# Refining a minibinder against UPF0225 protein plu2503

A tryptophan on a strand, surrounded by phenylalanines and tyrosines, marks the binding site on UPF0225 protein plu2503 from Photorhabdus laumondii subsp. laumondii. A 65-residue minibinder laid its first helix across this aromatic patch. All structures and binding effects described here were computed, and none has been checked by experiment.

Target sequence: MTELCPCGSGIDFADCCSPYLQNIKFAQTAESLMRSRYSAYVKHNADYLITSWHPDCQAEKWRLDIEQSFIVTQWLGLNVITTEKGENDNEAYVEFSACFLDQKSQDKQLIHERSRFLRIDQHWYYIDGVKPIDGIKPQIGRNSPCPCGSGKKYKKCCG

Starting binder, the first incumbent (the best design so far): QTLSAILIYVLFSGRKLTTAEERRAKALVRAEIARLGDSDKAARLIRKEFGNILYEVFLKVRAEQ

In silico complex, binder last:
């Protein structure tokens, strides 16, 4: 029995993010790192999130925050919108949207971010994020597919 | 925006709270203190349920009083 990867790639988890979460393989692109980090949130893998953060972030300080986030969320989907090369081959950006159910309020929440990734010694790390270029909010039709990747119409999902 | 959403947004984005996010978090923290009627109880619940990032916001709210 196999499950599709929670990252929304359409590939089985065992062949997609699982090898990264188990430290058997290392993500070779910023997009694959971003997808694996999303899967780590879904699978409650705090160690992977901490080790895949850029060392300058010293993310161990957030371990309790990360673990608490697992309790208060139910992830509903991830949609990778675009990827961009940074100033060189060792910097990249991934723009994505993701949706979660807030377990405390039972409200659905949509995250839309542009995350920055850096490569050090052949390993990609997440370092920080910015909102997409502001001034233009994504226009999502009510009957359009939800950006969270659930397959539902926006008005019936995150709208 | 909920405290859960703010927590996730900061963690998932890897960034500090913006001024607007911090203002909203403080308002939510003040509302939680009022709901519980007990600042010490609110401190324990916020730290337990949301961790250190939002607990620091609580400490700022308390210092402003």
């Amino acid at each position: 029995m196999t499950e599709l990867c929670p990252c929304g790639s359409g590939i089985d988890f065992a062949d997609c993010c699982s090898p990264y979460l188990q430290n058997i393989k290392f993500a070779q692109t910023a997009e694959s790192l971003m997808r694996s980090r999303y899967s780590a949130y879904v699978k409650h893998n705090a160690d992977y999130l901490i080790t895949s953060w850029h060392p300058d972030c010293q993310a161990e300080k957030w371990r309790l925050d990360i673990e608490q986030s697992f309790i208060v969320t139910q992830w509903l989907g991830l949609n990778v919108i675009t990827t961009e090369k940074g100033e060189n081959d060792n910097e990249a950006y991934v723009e994505f949207s993701a949706c979660f159910l807030d377990q405390k309020s039972q409200d659905k929440q949509l995250i839309h971010e542009r995350s920055r990734f850096l490569r050090i010694d052949q390993h990609w790390y997440y370092i920080d994020g910015v909102k997409p270029i502001d001034g233009i909010k994504p226009q999502i039709g009510r009957n359009s597919p939800c950006p969270c990747g659930s397959g539902k119409k926006y008005k019936k999902c995150c709208g | 925006q909920t405290l859960s959403a703010i927590l996730i947004y900061v963690l998932f984005s890897g960034r500090k709270l913006t001024t607007a996010e911090e203002r909203r978090a403080k308002a939510l923290v003040r509302a939680e203190i009022a709901r519980l009627g007990d600042s010490d109880k609110a401190a324990r619940l916020i730290r337990k349920e949301f961790g250190n990032i939002l607990y620091e916001v609580f400490l700022k709210v308390r210092a402003e009083q």

1. With I8V and G51N, the modelled interface deteriorated sharply. Binder Ile8 had rested against target Ser69, Thr73, Trp75, Phe100 and Ile111, while the binder's loop residue Gly51 made only glancing contact. The mutant could not be placed reliably, so its contacts offered no explanation and neither mutation could be singled out.

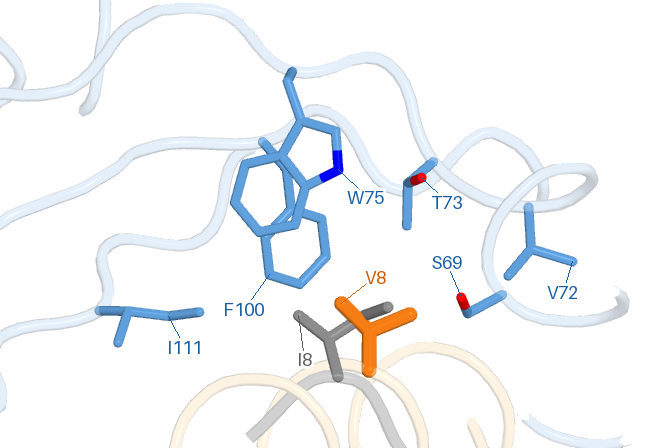
I8V near target Thr73, Trp75 and Phe100, with the old side chain gray, the new one orange and target residues blue. The close-ups each come from a single predicted structure, whose polar contacts are dashed; a bond that most other predictions lack is treated as absent in the text.

2. N52R was predicted to weaken binding. In binder helix 4, Arg52 kept the backbone hydrogen bond to target Asp65, adding a salt bridge to it and a bond to the target's Lys61 backbone. However, binder Tyr9 and Gly14 lost hydrogen bonds to target Glu113 and Tyr126, which may have outweighed the local gains.

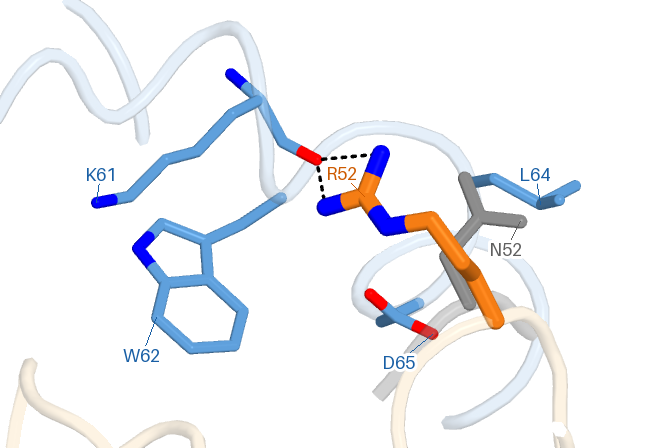
N52R beside target Lys61 and Asp65.

3. F50H caused the modelled interface to deteriorate. Phe50, in binder helix 3, had leaned on target Lys104, which the smaller, more polar histidine only grazed. Binder helix 1 also rearranged its contacts, with Ser4 losing a hydrogen bond to target Asp102.

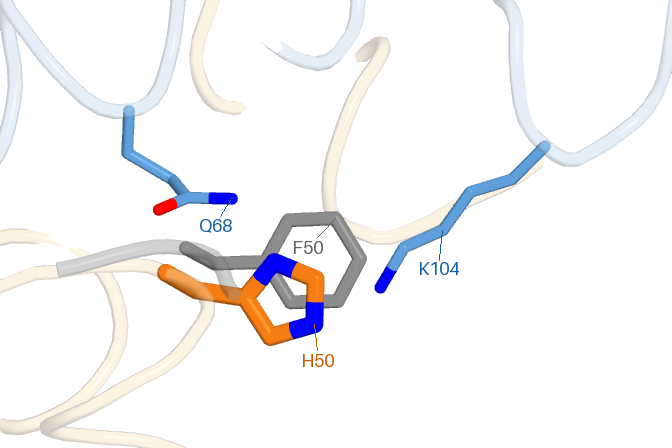
F50H with target Gln68 and Lys104.

4. Pairing S4G with K48R left predicted binding about the same. In binder helix 1, Gly4 gave up the serine's packing on target Val72 and its bond to Asp102, apparently at little cost. In helix 3, Arg48 kept a bond to target Gln68 made through the backbone, which either residue can supply.

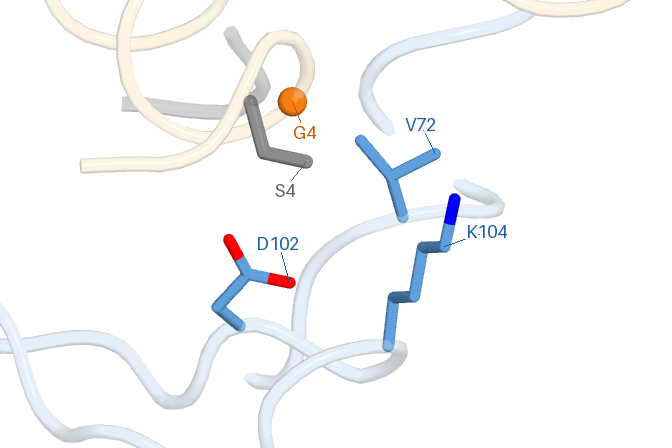
S4G near target Val72, Asp102 and Lys104.

5. Pairing S4G with Y9H was predicted to strengthen binding greatly, and this design became the incumbent. Binder Tyr9 had contacted target Ile111, Glu113 and Lys131. His9 instead lay against target Phe100 and Ile111 and hydrogen-bonded to Gln109, while binder Gly4 again shed the serine's contacts. A compact polar ring may suit this border between greasy and polar surface, but the gain belonged to the pair.

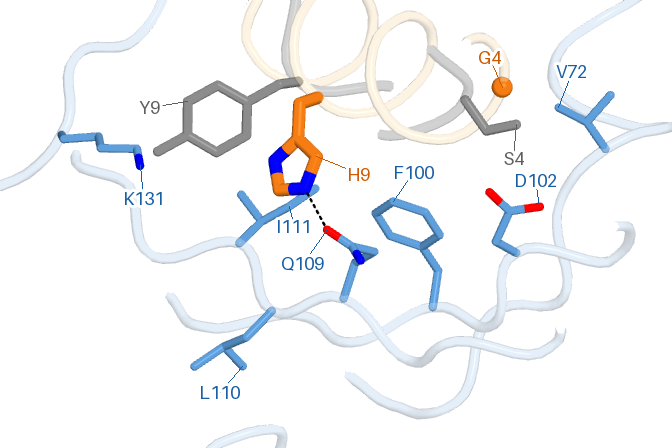
Y9H and S4G with target Val72, Phe100, Asp102, Gln109 and Ile111.

6. The modelled interface improved with L11I, which was carried forward. In binder helix 1, Ile11 retained the leucine's contacts with target Trp62, Asp65 and Ile66 and also reached Tyr41. Branching nearer the backbone probably fitted this hydrophobic corner more closely.

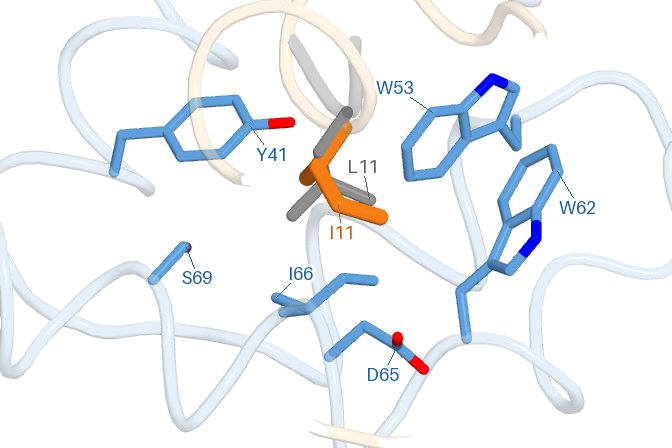
L11I among target Tyr41, Trp62, Asp65 and Ile66.

7. I11H and G51Y together were predicted to weaken binding severely. No dependable bound arrangement emerged. Histidine may have been too polar for binder Ile11's niche by target Tyr41 and Trp62, or the binder loop may have needed glycine's flexibility, which design 1 had also removed.

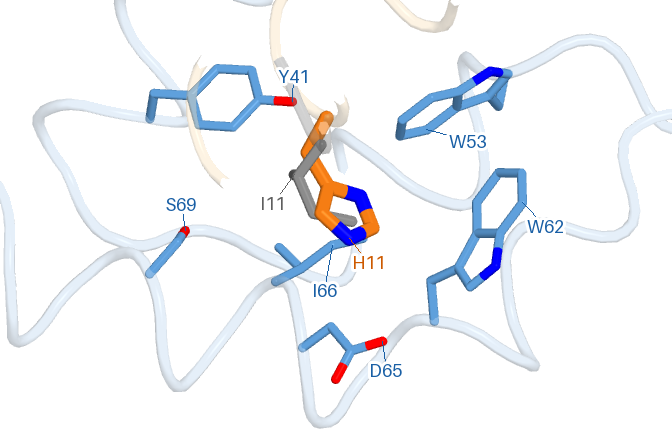
I11H among target Tyr41, Trp62 and Ile66.

8. Under S13A and F50T, the modelled interface deteriorated markedly. At the end of binder helix 1, Ala13 kept backbone bonds to target Tyr126 and Gly129 but lacked the hydroxyl that had bonded to Glu113. Binder Thr50, like the incumbent's Phe50, only skimmed the target. These modest changes did not fully explain so large a decline.

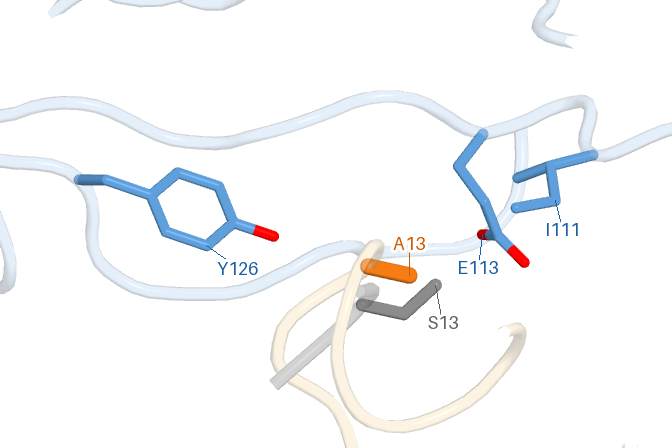
S13A beside target Ile111, Glu113 and Tyr126.

9. The reversal H9Y made no appreciable difference to predicted binding, so His9 stayed. Binder Tyr9 now adopted the histidine's contacts with target Phe100 and Gln109 and also touched Ile111. Histidine itself therefore seemed unnecessary for keeping the gain of design 5.

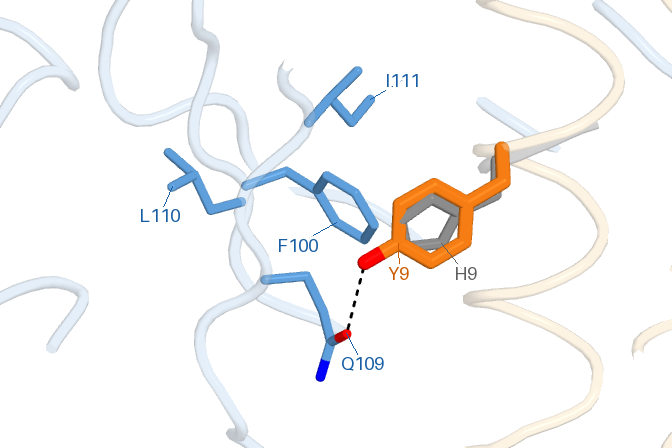
H9Y near target Phe100, Gln109 and Ile111.

10. I8T and S13T improved the modelled interface, and both entered the incumbent. Binder Thr8 drew away from target Ser69 and Val72, stayed against Trp75 and Phe100, and gained a hydrogen bond to Thr73. Binder Thr13 kept its backbone bonds but traded the hydrogen bond to target Glu113 for packing. Threonine's methyl and hydroxyl plausibly matched the mixed surface around position 8, although this design alone could not divide the credit.

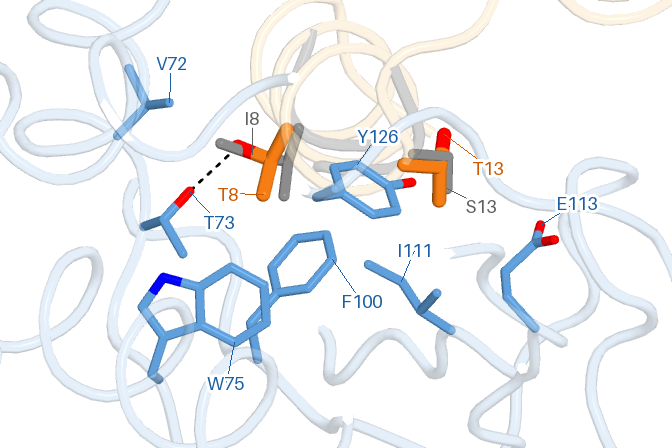
I8T and S13T with target Thr73, Trp75, Phe100 and Glu113.

11. K48E with F50R was predicted to weaken binding. Both helix 3 positions remained at the margin of the interface. Elsewhere, binder Leu7 lost contact with target Gln68 and Ser69, and binder Arg15 lost a salt bridge to target Glu113, suggesting an indirect cost.

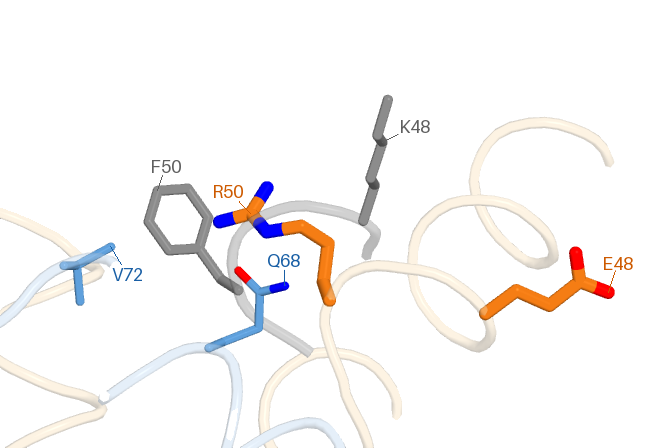
F50R and K48E near target Gln68 and Val72.

12. After Q1L and H9R, the modelled interface was no better or worse. The binder's first residue still only brushed target Gln109. Binder Arg9 reproduced the histidine's contacts with target Phe100, Ile111 and Gln109, and an extra bond to the target's Leu110 backbone brought no evident benefit.

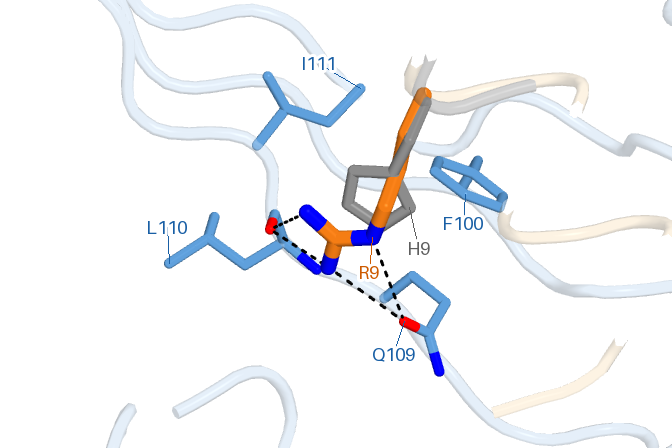
H9R beside target Phe100, Gln109, Leu110 and Ile111.

13. Predicted binding held steady with F50Y, and the incumbent stood. Binder Tyr50 hydrogen-bonded to target Lys104, whereas Phe50 had made only faint contacts, and its neighbours gained polar links to target Gln68 and Lys104. Loss of the salt bridge from binder Arg15 to target Glu113 may have offset these additions.

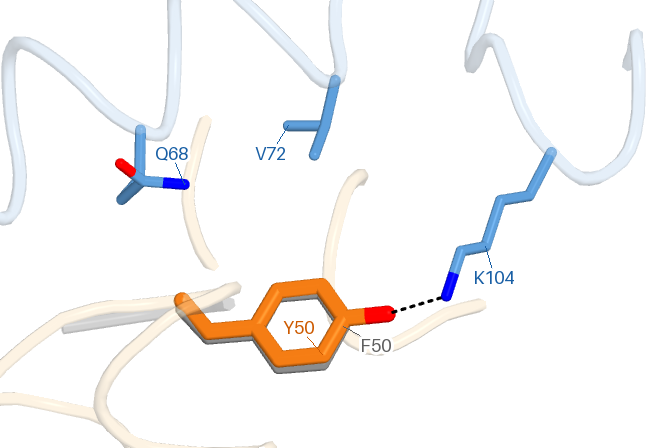
F50Y with target Gln68, Val72 and Lys104.

14. The modelled interface deteriorated with T13Y and R15L. Binder Tyr13 bonded to target Lys131 but forfeited the backbone bonds to Tyr126 and Gly129. In the following binder loop, Leu15 exchanged the salt bridge to target Glu113 for packing on Trp53, Ala59 and Trp62. The bulky ring may have displaced the backbone, though the lost charge could also have mattered.

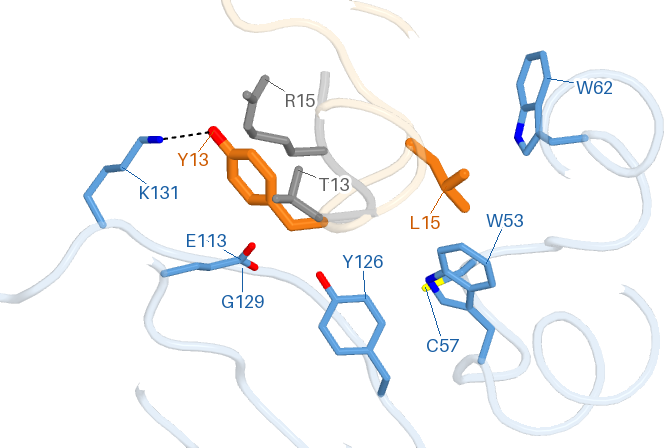
T13Y and R15L among target Trp53, Trp62, Glu113, Tyr126 and Lys131.

15. L17P and A31E left the modelled interface essentially unchanged. Neither binder position, one in a loop and the other in helix 2, contacted the target consistently before or after mutation.

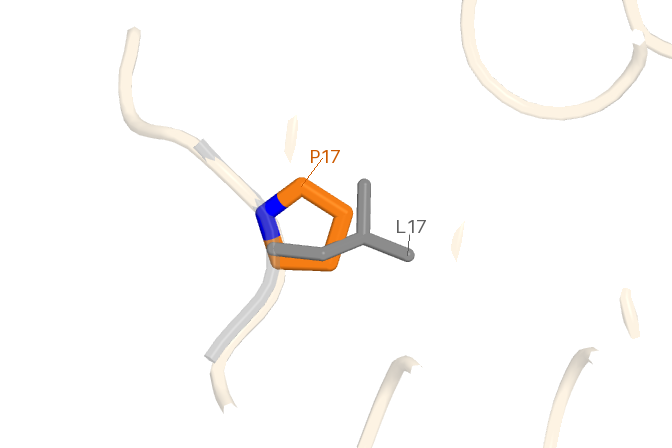
L17P, with no target residue near enough to draw.

16. T13S combined with F50Y was predicted to strengthen binding slightly, giving a new incumbent. Binder Ser13 recovered its hydrogen bond to target Glu113, and binder Phe12 its backbone bond to target Tyr126, although the binder's Arg15 salt bridge was lost. Tyr50 made only light contact. Since F50Y alone had been neutral, serine probably supplied the small gain, which also pointed to Thr8 as the useful change in design 10.

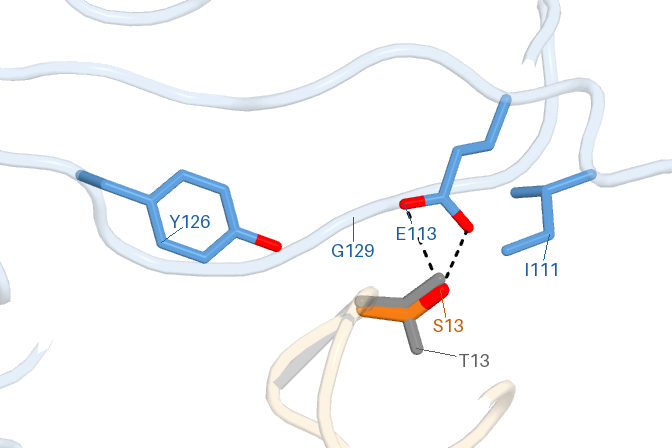
T13S beside target Glu113, Tyr126 and Gly129.

17. With T2R and I11L, the modelled interface deteriorated slightly, and neither was kept. Near the binder's amino terminus, Arg2 lay against target Asp102 and Ser105 without the threonine's hydrogen bond to Asp102. Binder Leu11 lost both packing and a backbone bond to target Tyr41, consistent with design 6, although either mutation could have contributed.

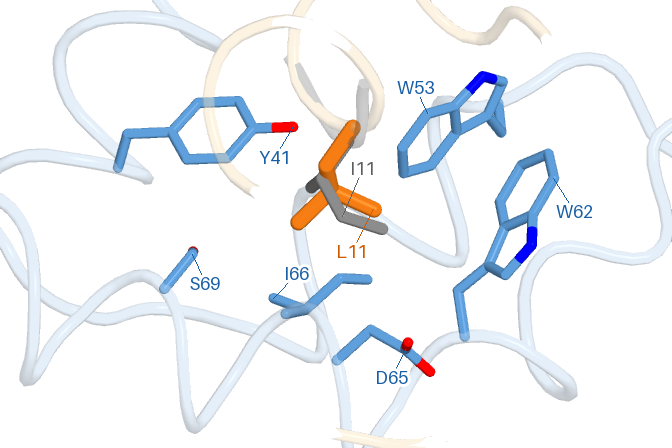
I11L among target Tyr41, Trp62, Asp65 and Ile66.

Design 16 was the best overall, differing from the start by S4G, I8T, Y9H, L11I and F50Y. Its interface was modelled with confidence, and it was predicted to bind far more strongly than the starting design.

Final binder: QTLGAILTHVIFSGRKLTTAEERRAKALVRAEIARLGDSDKAARLIRKEYGNILYEVFLKVRAEQ

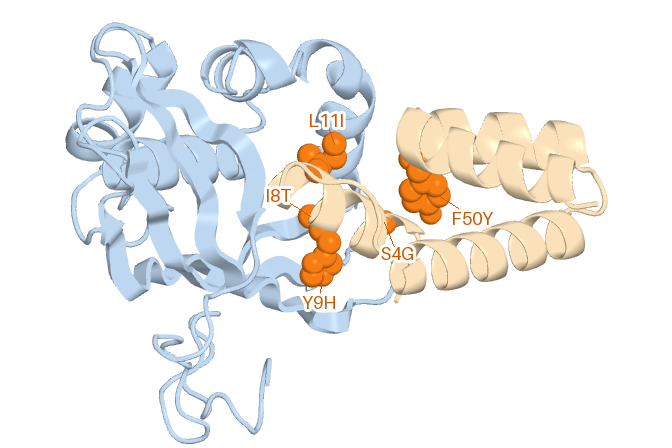
The final complex, with the target pale blue, the binder pale orange and side chains that differ from the start as orange spheres.

The predictions favor a binder whose first helix carries the interface. Binder Phe12, never varied, sat among target Met34, Tyr38, Tyr41, Trp75, Phe96, Ala98 and Ile111, a natural setting for an aromatic ring. Around it, the models favor isoleucine at position 11 to reach target Tyr41, and probably threonine at 8 to combine packing with a bond to target Thr73. Position 13 appears best served by a small hydroxyl side chain that engages target Glu113 while preserving backbone bonds to Tyr126 and Gly129. Position 9 accepted histidine, tyrosine or arginine, each able to rest on target Phe100 and bond to Gln109, and glycine sufficed at 4.

Binder Thr2, Ala5 and Leu7 extended this surface, while Asn52 and Ile53 held target Asp65 through their backbones. The predictions favor keeping Asn52 over arginine, and phenylalanine or tyrosine at binder position 50. They also caution against replacing Gly51, putting histidine at 11, or using alanine or tyrosine at 13, though those warnings rest on paired mutations.